# Designing an antibody against the helical face of an ECF sigma factor

How does an antibody grip a surface that is both greasy and charged? The target is an ECF-subfamily RNA polymerase sigma-70 factor from Cyclobacteriaceae, and its helical site sets aromatic rings beside a run of carboxylates. Covering the rings sheds water favorably, but covering a charge is costly unless it finds a partner.

All structures and binding effects here are computed, not measured.

Target: MGNRNQSPNQSTVFDQKTYRKFFEVHFNSVYKRIFFLLNNQEEAEELTQDIFIRIWNRREELSQVENWNAYLLKAATFKAIDYRRKKNDNFVYNDQLDFADEDQDEINQSTEEDRLHLLKKQIDSLPDRCQTIFKLNRYEQMSYADIAKTLDISPKTVENQIGKALKILRKNLLPQLFFGLLQIFH

Starting antibody Fv: VH: QVQLLESGGGLVQPGGSLRLSCAASGFTVSRHPISWVRQAPGKGLEWVSGIYAVLGYTYYADSVKGRFTISRDNSKNTLYLQMNSLRAEDTAVYYCARLEFFPDGTSALAYWGQGTLVTVSS VL: QSVLTQPPSASGTPGQRVTISCSGSSSNIGAYGASWYQQLPGTAPKLLIYKNDERPSGVPDRFSGSKSGTSASLAISGLQSEDEADYYCSASYGSPFRGVFGGGTKLTVL

Predicted complex (target, then binder):
Amino acid sequence: MGNRNQSPNQSTVFDQKTYRKFFEVHFNSVYKRIFFLLNNQEEAEELTQDIFIRIWNRREELSQVENWNAYLLKAATFKAIDYRRKKNDNFVYNDQLDFADEDQDEINQSTEEDRLHLLKKQIDSLPDRCQTIFKLNRYEQMSYADIAKTLDISPKTVENQIGKALKILRKNLLPQLFFGLLQIFH
Amino acid sequence: QVQLLESGGGLVQPGGSLRLSCAASGFTVSRHPISWVRQAPGKGLEWVSGIYAVLGYTYYADSVKGRFTISRDNSKNTLYLQMNSLRAEDTAVYYCARLEFFPDGTSALAYWGQGTLVTVSS
Amino acid sequence: QSVLTQPPSASGTPGQRVTISCSGSSSNIGAYGASWYQQLPGTAPKLLIYKNDERPSGVPDRFSGSKSGTSASLAISGLQSEDEADYYCSASYGSPFRGVFGGGTKLTVL
């Protein structure tokens, strides 16, 4: 995650050579952030490239960036949020996740890999805001304070959204999977 | 389903040129990194060249740098390898393969074509 | 001069366990991990192991991979005659977008 002090000098405008190296240095961390928010390899690749293309196009405006690692991870987070909102414009939002009883029976009789797949599917079905905050906390191990700072919201809002996510997951998962969620992601 | 189909191989004299094609289906070549990998008869695999997705950055093994040019035509969903100043040691089966990235920072060549044979001989 | 070093050959009898090593450096396997490819005679390579130790669907669980520091290892348990093939390790080198292969290991099933 992120390269300490590997960013180009913030007072200089990228040329093709310094930009190529900047892209190579930061690609993995940006890709990882987007992938964990969207859980889709192709979308993560596309949006990562969009971020870097935008930085190249705005390179003269961005001469004042002091910490490229922080800038890029914030950009990745908001890009993923914006993308998910556009993708879901044609759906009615629902706080409840639907799943069939057969899926629950299958979880009880399936391998650990199948159980993790179904858990990730339930997490990916969470409402947009609480899904993002939950993933940042549990996958990226960000504190409530760091999430609040990154998303420009209060720590109380972060706490409320984590609570909402856990409430939905408790309703929709078998107790063994929910208990495992608490153990695996701690 | 992801498929890659190489073509354009054949017999060519040293110093000559040849252009290989890699036709893709099931995905868009502008959205995925693709590499050329070659294998001389009886020898191992050698990474040759790659092109990264939307940004179009190109990469070459030292053994071919300056002689080979990777490119793509997005309207035909096809990747090309232009090979100039060919030498006998360029004789090989040439594969195209799609590179996949993973969140832990690793990558792998997940999808391969069947290969096309290039023979450089007088 | 290969940046990834594999033994040129390996052998075993059916049912045995065989390991194939791949020695790299901090600029390849250490930074980017490793993948493994199986090449049956007369065919294109196919992905066998990615993310150091993950198998694509369709690859039997008797194939396993591992990474330790700058080295990777492929293990084949319960060796079968159809496992006779060439095996290659691979990693990114210097950046995520440049690749390199090991020299390959010819596995013979006796």
């Amino acid at each position: 995650m992120g390269n300490r002090n590997q960013s180009p000098n913030q007072s200089t405008v990228f040329d093709q050579k310094t930009y190529r190296k900047f892209f190579e240095v930061h690609f993995n961390s940006v890709y990882k952030r987007i992938f964990f928010l969207l859980n889709n390899q192709e979308e993560a690749e596309e949006l990562t490239q969009d971020i870097f293309i935008r930085i190249w196009n705005r390179r003269e405006e961005l001469s004042q960036v002091e910490n490229w690692n922080a800038y890029l991870l914030k950009a990745a987070t908001f890009k993923a949020i914006d993308y998910r909102r556009k993708k879901n414009d044609n759906f009615v939002y629902n706080d409840q996740l639907d799943f069939a009883d057969e899926d629950q029976d299958e979880i009880n009789q399936s391998t650990e890999e199948d159980r993790l797949h179904l858990l990730k599917k339930q997490i990916d079905s969470l409402p947009d805001r609480c899904q993002t905050i939950f993933k940042l906390n549990r996958y990226e191990q960000m504190s409530y304070a760091d999430i609040a700072k990154t998303l420009d919201i209060s720590p109380k809002t972060v706490e409320n959204q984590i609570g909402k996510a856990l409430k939905i997951l408790r309703k929709n998962l078998l107790p063994q999977l929910f208990f495992g969620l608490l153990q695996i992601f701690h | 389903q992801v498929q890659l189909l190489e073509s354009g191989g054949g017999l060519v004299q040293p110093g000559g040129s040849l252009r290989l094609s890699c036709a893709a289906s099931g995905f868009t070549v502008s959205r995925h990194p693709i590499s050329w990998v070659r294998q001389a008869p009886g020898k191992g695999l050698e990474w040759v060249s790659g092109i990264y997705a939307v940004l179009g950055y190109t990469y070459y093994a030292d053994s071919v740098k300056g002689r080979f040019t990777i490119s793509r035509d997005n309207s035909k969903n096809t990747l090309y390898l232009q090979m100039n100043s060919l030498r006998a040691e360029d004789t090989a089966v040439y594969y195209c393969a799609r590179l996949e990235f993973f969140p832990d920072g690793t990558s792998a060549l997940a999808y391969w074509g069947q290969g096309t044979l290039v023979t450089v001989s007088s | 001069q290969s940046v990834l070093t594999q033994p040129p050959s390996a052998s075993g009898t059916p049912g045995q366990r065989v390991t194939i090593s791949c020695s790299g450096s901090s600029s390849n396997i250490g930074a980017y991990g490793a993948s493994w490819y199986q090449q049956l005679p007369g065919t294109a390579p196919k992905l066998l192991i990615y993310k150091n130790d993950e198998r694509p669907s369709g690859v039997p669980d008797r194939f396993s991979g591992s990474k330790s520091g700058t080295s990777a290892s492929l293990a084949i348990s319960g060796l079968q005659s159809e496992d006779e093939a060439d095996y290659y390790c691979s990693a990114s080198y210097g950046s995520p977008f440049r690749g390199v292969f090991g020299g390959g290991t010819k596995l013979t099933v006796l």

Numbering is sequential along each chain. Antibody residues are labelled heavy or light, and all others belong to the target. Each mutant is built on the running best and compared with it.

## 1. Heavy V54G

Computed binding goes up with heavy V54G. The valine in CDR-H2 rests against target Gln49 and Ile53, whereas glycine hydrogen-bonds to Gln49 through its backbone. Neighboring heavy Leu55 also reaches Phe52, so removing the side chain probably lets the loop settle closer. This becomes the running best.

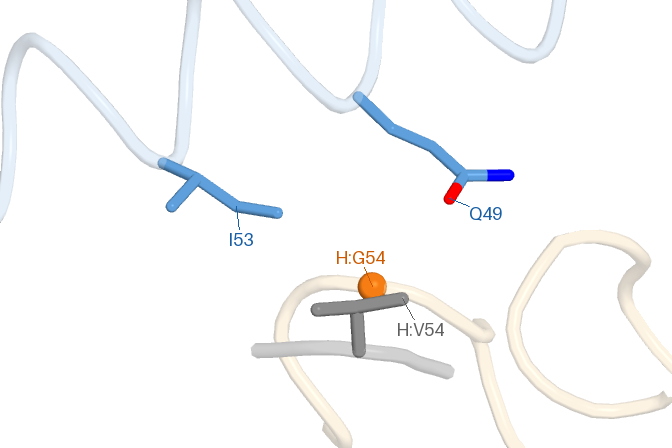
Heavy V54G beside target Gln49 and Ile53, with the old side chain gray, the new one orange and target residues blue. In every panel, a dashed line is a polar contact in that particular model; the text follows the consensus of the predictions, so the two can differ.

## 2. Heavy G105Q

Heavy G105Q is predicted to bind far worse. The glycine in CDR-H3 only grazes target Asn28, and the mutant has no reliable docked structure. So faint a contact does not explain the loss. Glycine stays.

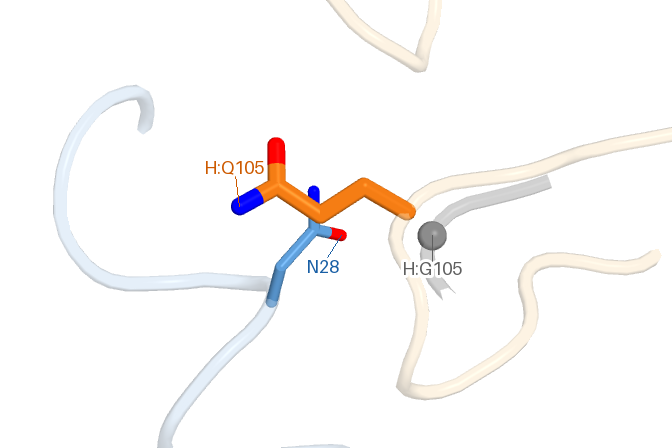
Heavy G105Q near target Asn28, overlaid on the earlier pose.

## 3. Heavy F102K + light P56W + light S57W

This mutant is expected to be a much weaker binder, and it is dropped. Beforehand, heavy Phe102 lies against target Gln41 and Leu97, light Pro56 touches Phe99, and light Ser57 hydrogen-bonds to Leu97, Asp98 and Phe99. No convincing complex forms afterward. Two bulky tryptophans could crowd this edge, but the lysine may equally be responsible.

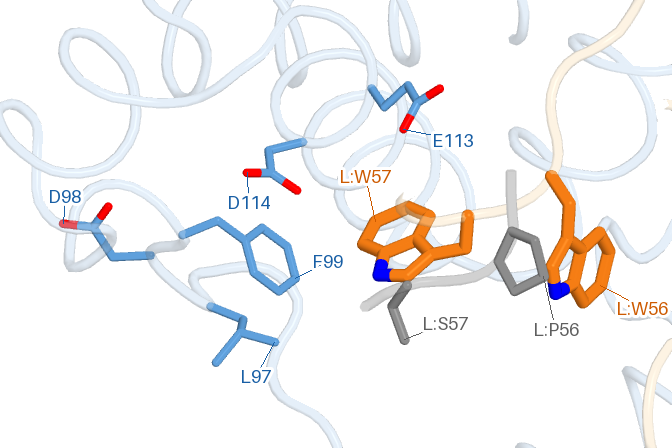
Light P56W and S57W with target Leu97, Asp98 and Phe99.

## 4. Heavy S30D + T58V + F101Y + light P56L

Together these substitutions are predicted to be very harmful, and none is kept. Heavy Ser30 brushes target Gln49, heavy Thr58 bonds to Arg20 through its backbone, heavy Phe101 sits against Phe27, Tyr31 and Glu45, and light Pro56 meets Phe99. An added hydroxyl might fit poorly, or aspartate might be repelled by nearby acids. Without a dependable pose, the cause stays open.

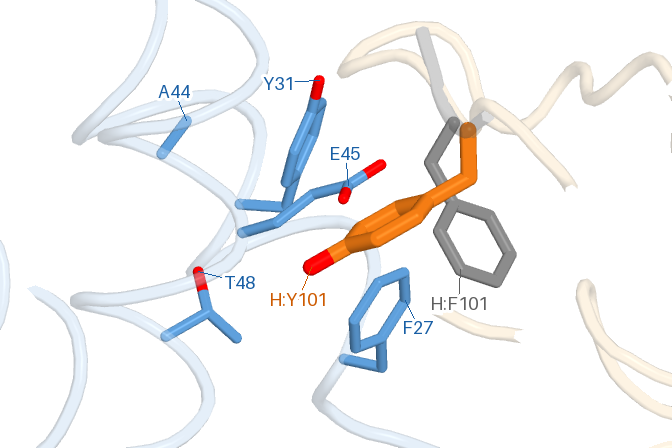
Heavy F101Y among target Phe27, Tyr31 and Glu45, overlaid on the earlier pose.

## 5. Heavy H32R + Y57F + E100Q

This combination is predicted to bind better. Heavy His32 hydrogen-bonds to target Glu42 and Glu45, while arginine forms salt bridges with Glu42 and Glu46. Heavy Glu100 sits uncomfortably near Glu45, and glutamine turns that repulsion into a hydrogen bond.

At heavy position 57, phenylalanine gives up a hydrogen bond to the Arg20 backbone but adds Tyr19 to its packing on Arg20 and Phe23. The pose shifts, and heavy Pro103 gains Tyr31. Better charge matching is a plausible explanation, though no substitution is isolated. All three join the running best.

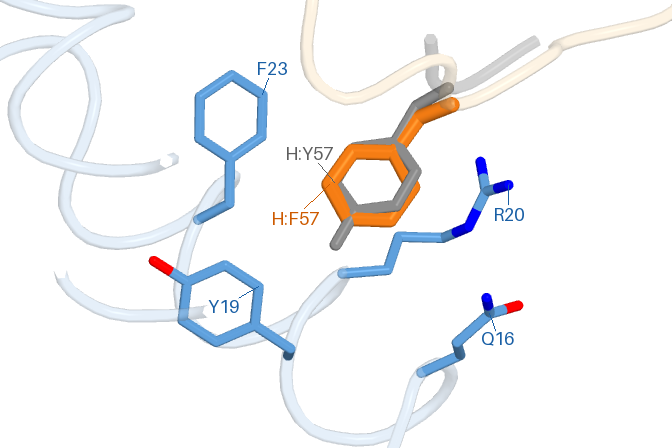
Heavy Y57F beside target Tyr19, Arg20 and Phe23.

## 6. Heavy G105R

Heavy G105R is predicted to be harmless, leaving binding about level. Glycine's backbone hydrogen bond to target Asn28 gives way to arginine packing there, and heavy Gln100 picks up Gln41. Since arginine fits in this background, bulk alone hardly explains the earlier glutamine result. The running best keeps glycine.

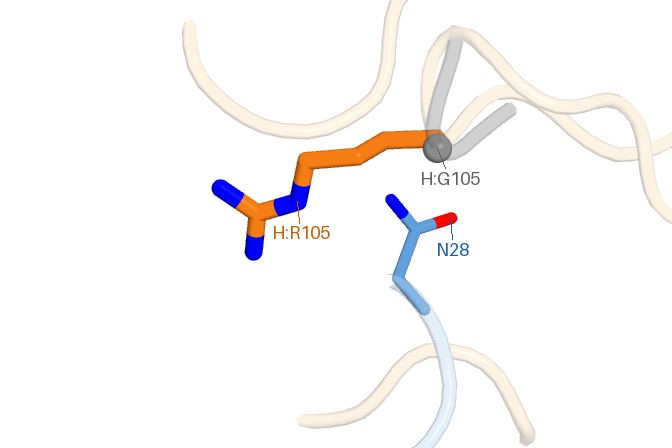
Heavy G105R next to target Asn28.

## 7. Heavy G54V + L55M + Q100R + P103G

Computed binding goes down with this set. Valine again replaces the backbone bond to target Gln49 with packing, undoing the first gain. Methionine keeps Phe23 and reaches Tyr19 but leaves Phe52 and Ile53. Arginine bonds to Gln41 instead of Glu45, and glycine only skims the patch around Tyr31 and Phe35 that proline covered.

Heavy Phe101 also loses its backbone bond to Glu45. New contacts from light Pro96 to Phe27 and Asn28 apparently fail to compensate, and the set is discarded.

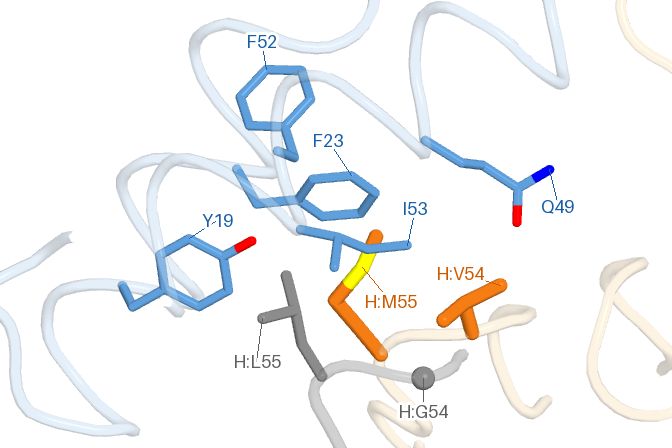
Heavy G54V and L55M with target Phe23, Gln49, Phe52 and Ile53.

## 8. Light S95H

Light S95H is expected to be a weaker binder. Both serine and histidine touch target Glu24, so the contacts offer no clear reason. The ring may simply fit this part of CDR-L3 less well. Serine stays.

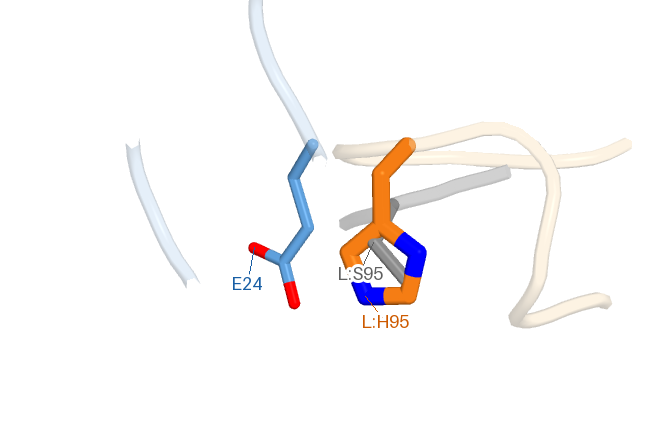
Light S95H beside target Glu24.

## 9. Heavy R32H + P33L + Q100E + light G99A

This mutant is predicted to bind worse and is set aside. Histidine trades arginine's salt bridges for hydrogen bonds to target Glu45 and Glu46. Glutamate bonds to Gln41 but brings negative charge near Glu42 and Glu45.

Heavy Leu33 loses proline's faint touch on Glu45, and light position 99 makes no lasting contact either way. Heavy Tyr59 and light Ser95 stop packing against Glu24. The result fits the charge argument from mutant 5, although the other substitutions may contribute.

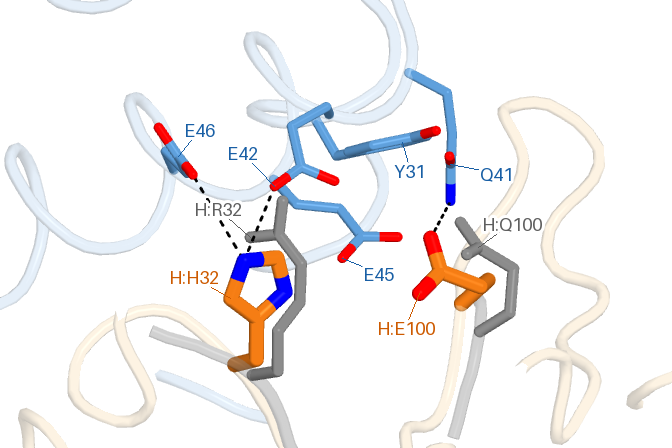
Heavy R32H and Q100E near target Gln41, Glu42, Glu45 and Glu46.

## 10. Heavy Y52R + T58M + Y59F

Computed binding goes down sharply, so these are not retained. Heavy Tyr52 normally covers target Phe23 and Phe27, heavy Thr58 holds Arg20 through its backbone, and heavy Tyr59 hydrogen-bonds to Glu24. The mutant cannot be placed with confidence. Putting a charge against aromatic rings and removing the hydroxyl that suits Glu24 are both plausible costs.

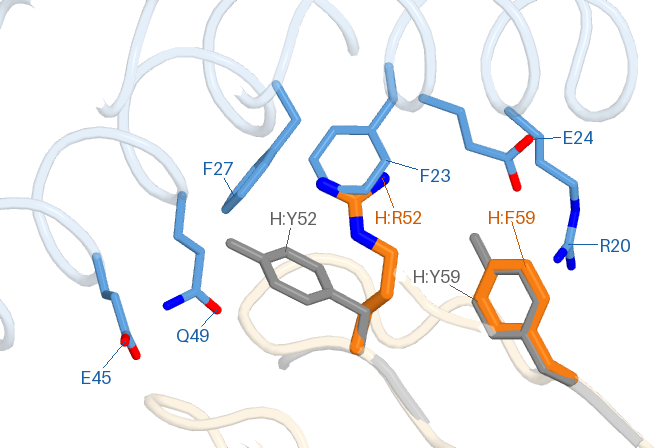
Heavy Y52R and Y59F near target Arg20, Phe23, Glu24 and Phe27, overlaid on the earlier pose.

## 11. Heavy R31I

On its own, heavy R31I is predicted to be harmful. Arginine forms salt bridges with target Glu46 and Asp50 and hydrogen-bonds to Gln49 through its backbone, while isoleucine merely leans on Glu46. Heavy Arg32 swaps Glu46 for Glu45, and heavy Arg98 loses its bridge to Glu42. The positive charge seems to support a wider network, and it stays.

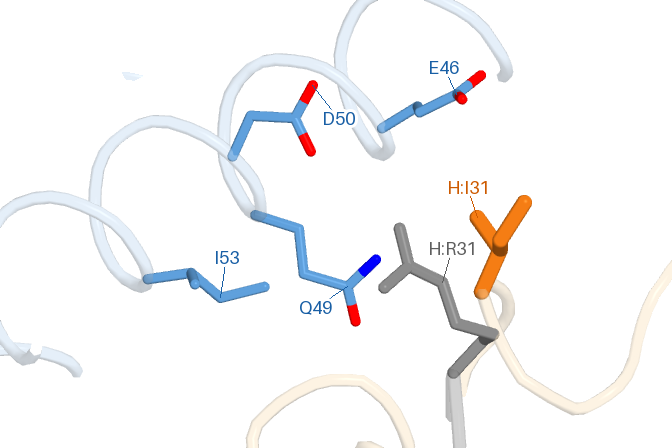
Heavy R31I facing target Glu46, Gln49 and Asp50.

## 12. Heavy Y52D + F57L + P103R

This trio is predicted to bind much worse, with no trustworthy pose, and is dropped. Aspartate replaces the ring covering target Phe23 and Phe27, and leucine replaces the one on Tyr19, Arg20 and Phe23. Arginine displaces a proline nestled against Tyr31, Lys32, Phe35 and Phe36. Charges at two largely nonpolar contacts are likely culprits.

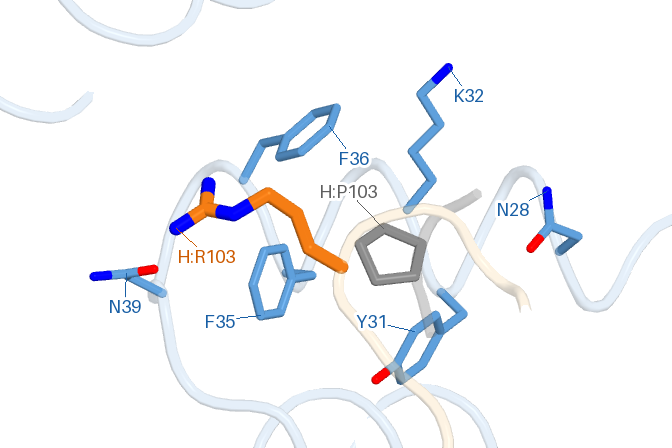
Heavy P103R near target Tyr31, Lys32, Phe35 and Phe36, overlaid on the earlier pose.

## 13. Heavy A53L + F57L + Y59R + light F97K

A far weaker binder is expected from these substitutions, and the running best stands. Heavy Ala53 has only glancing contact with target Gln49, but the other three are aromatics spread over Tyr19, Arg20, Phe23, Glu24 and Phe27. The mutant docks unreliably, perhaps because losing those rings outweighs any attraction of the new positive charges to Glu24.

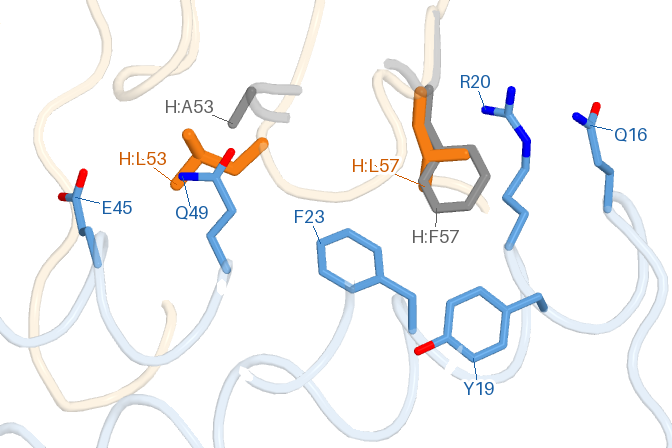
Heavy A53L and F57L with target Tyr19, Arg20, Phe23 and Gln49, overlaid on the earlier pose.

## 14. Heavy R32K + F101I + light Y50F + S95T

Computed binding goes up with this combination. Lysine bridges target Glu42, Glu45 and Glu46, adding Glu45 to arginine's partners. Isoleucine keeps phenylalanine's packing on Phe27 and Tyr31 and its backbone bond to Tyr31, but releases Glu45. Light Thr95 still touches Glu24, and light position 50, in the framework, has no persistent contact.

Heavy Pro103 gains Gln41, while heavy Arg98 loses Glu42 and light Phe97 leaves Glu24. The lysine's placement may help, but its share cannot be separated. All four are kept.

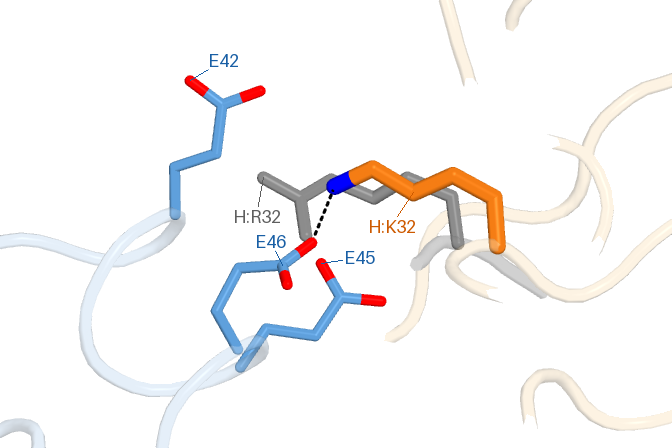
Heavy R32K among target Glu42, Glu45 and Glu46.

## What this target wants

Mutant 14 is the best design overall, with a confidently modelled interface and far better predicted binding than the start. It carries heavy H32K + V54G + Y57F + E100Q + F101I and light Y50F + S95T.

Final sequence: VH: QVQLLESGGGLVQPGGSLRLSCAASGFTVSRKPISWVRQAPGKGLEWVSGIYAGLGFTYYADSVKGRFTISRDNSKNTLYLQMNSLRAEDTAVYYCARLQIFPDGTSALAYWGQGTLVTVSS VL: QSVLTQPPSASGTPGQRVTISCSGSSSNIGAYGASWYQQLPGTAPKLLIFKNDERPSGVPDRFSGSKSGTSASLAISGLQSEDEADYYCSASYGTPFRGVFGGGTKLTVL

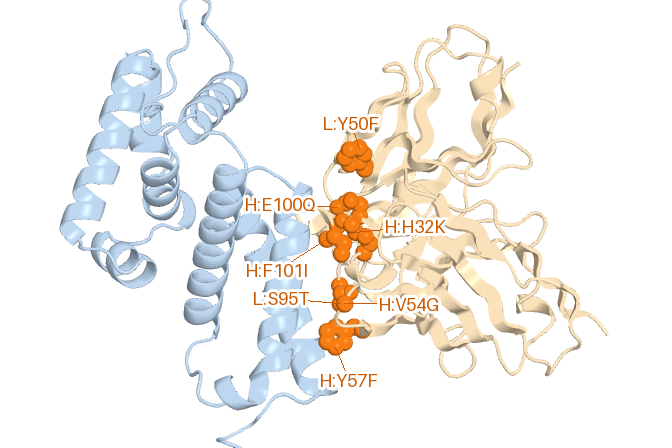
The final complex, with the target pale blue, the antibody pale orange and side chains that differ from the start as orange spheres.

Against target Glu42, Glu45, Glu46 and Asp50, the predictions favor arginine at heavy 31, lysine or arginine at heavy 32, and neutral glutamine at heavy 100. Glycine at heavy 54 lets the backbone meet Gln49.

Around Phe23, Phe27 and Tyr31, they favor aromatics at heavy 52 and 57 and light 97, leucine at heavy 55, a hydrophobic side chain at heavy 101 and proline at heavy 103. Glu24 is matched by heavy Tyr59 and a small hydroxyl residue at light 95.

The predictions argue against acids facing the acidic patch, charges on the aromatic patch, valine at heavy 54 and histidine at light 95. The first two warnings, like many of these preferences, rest on combined substitutions and are correspondingly less certain.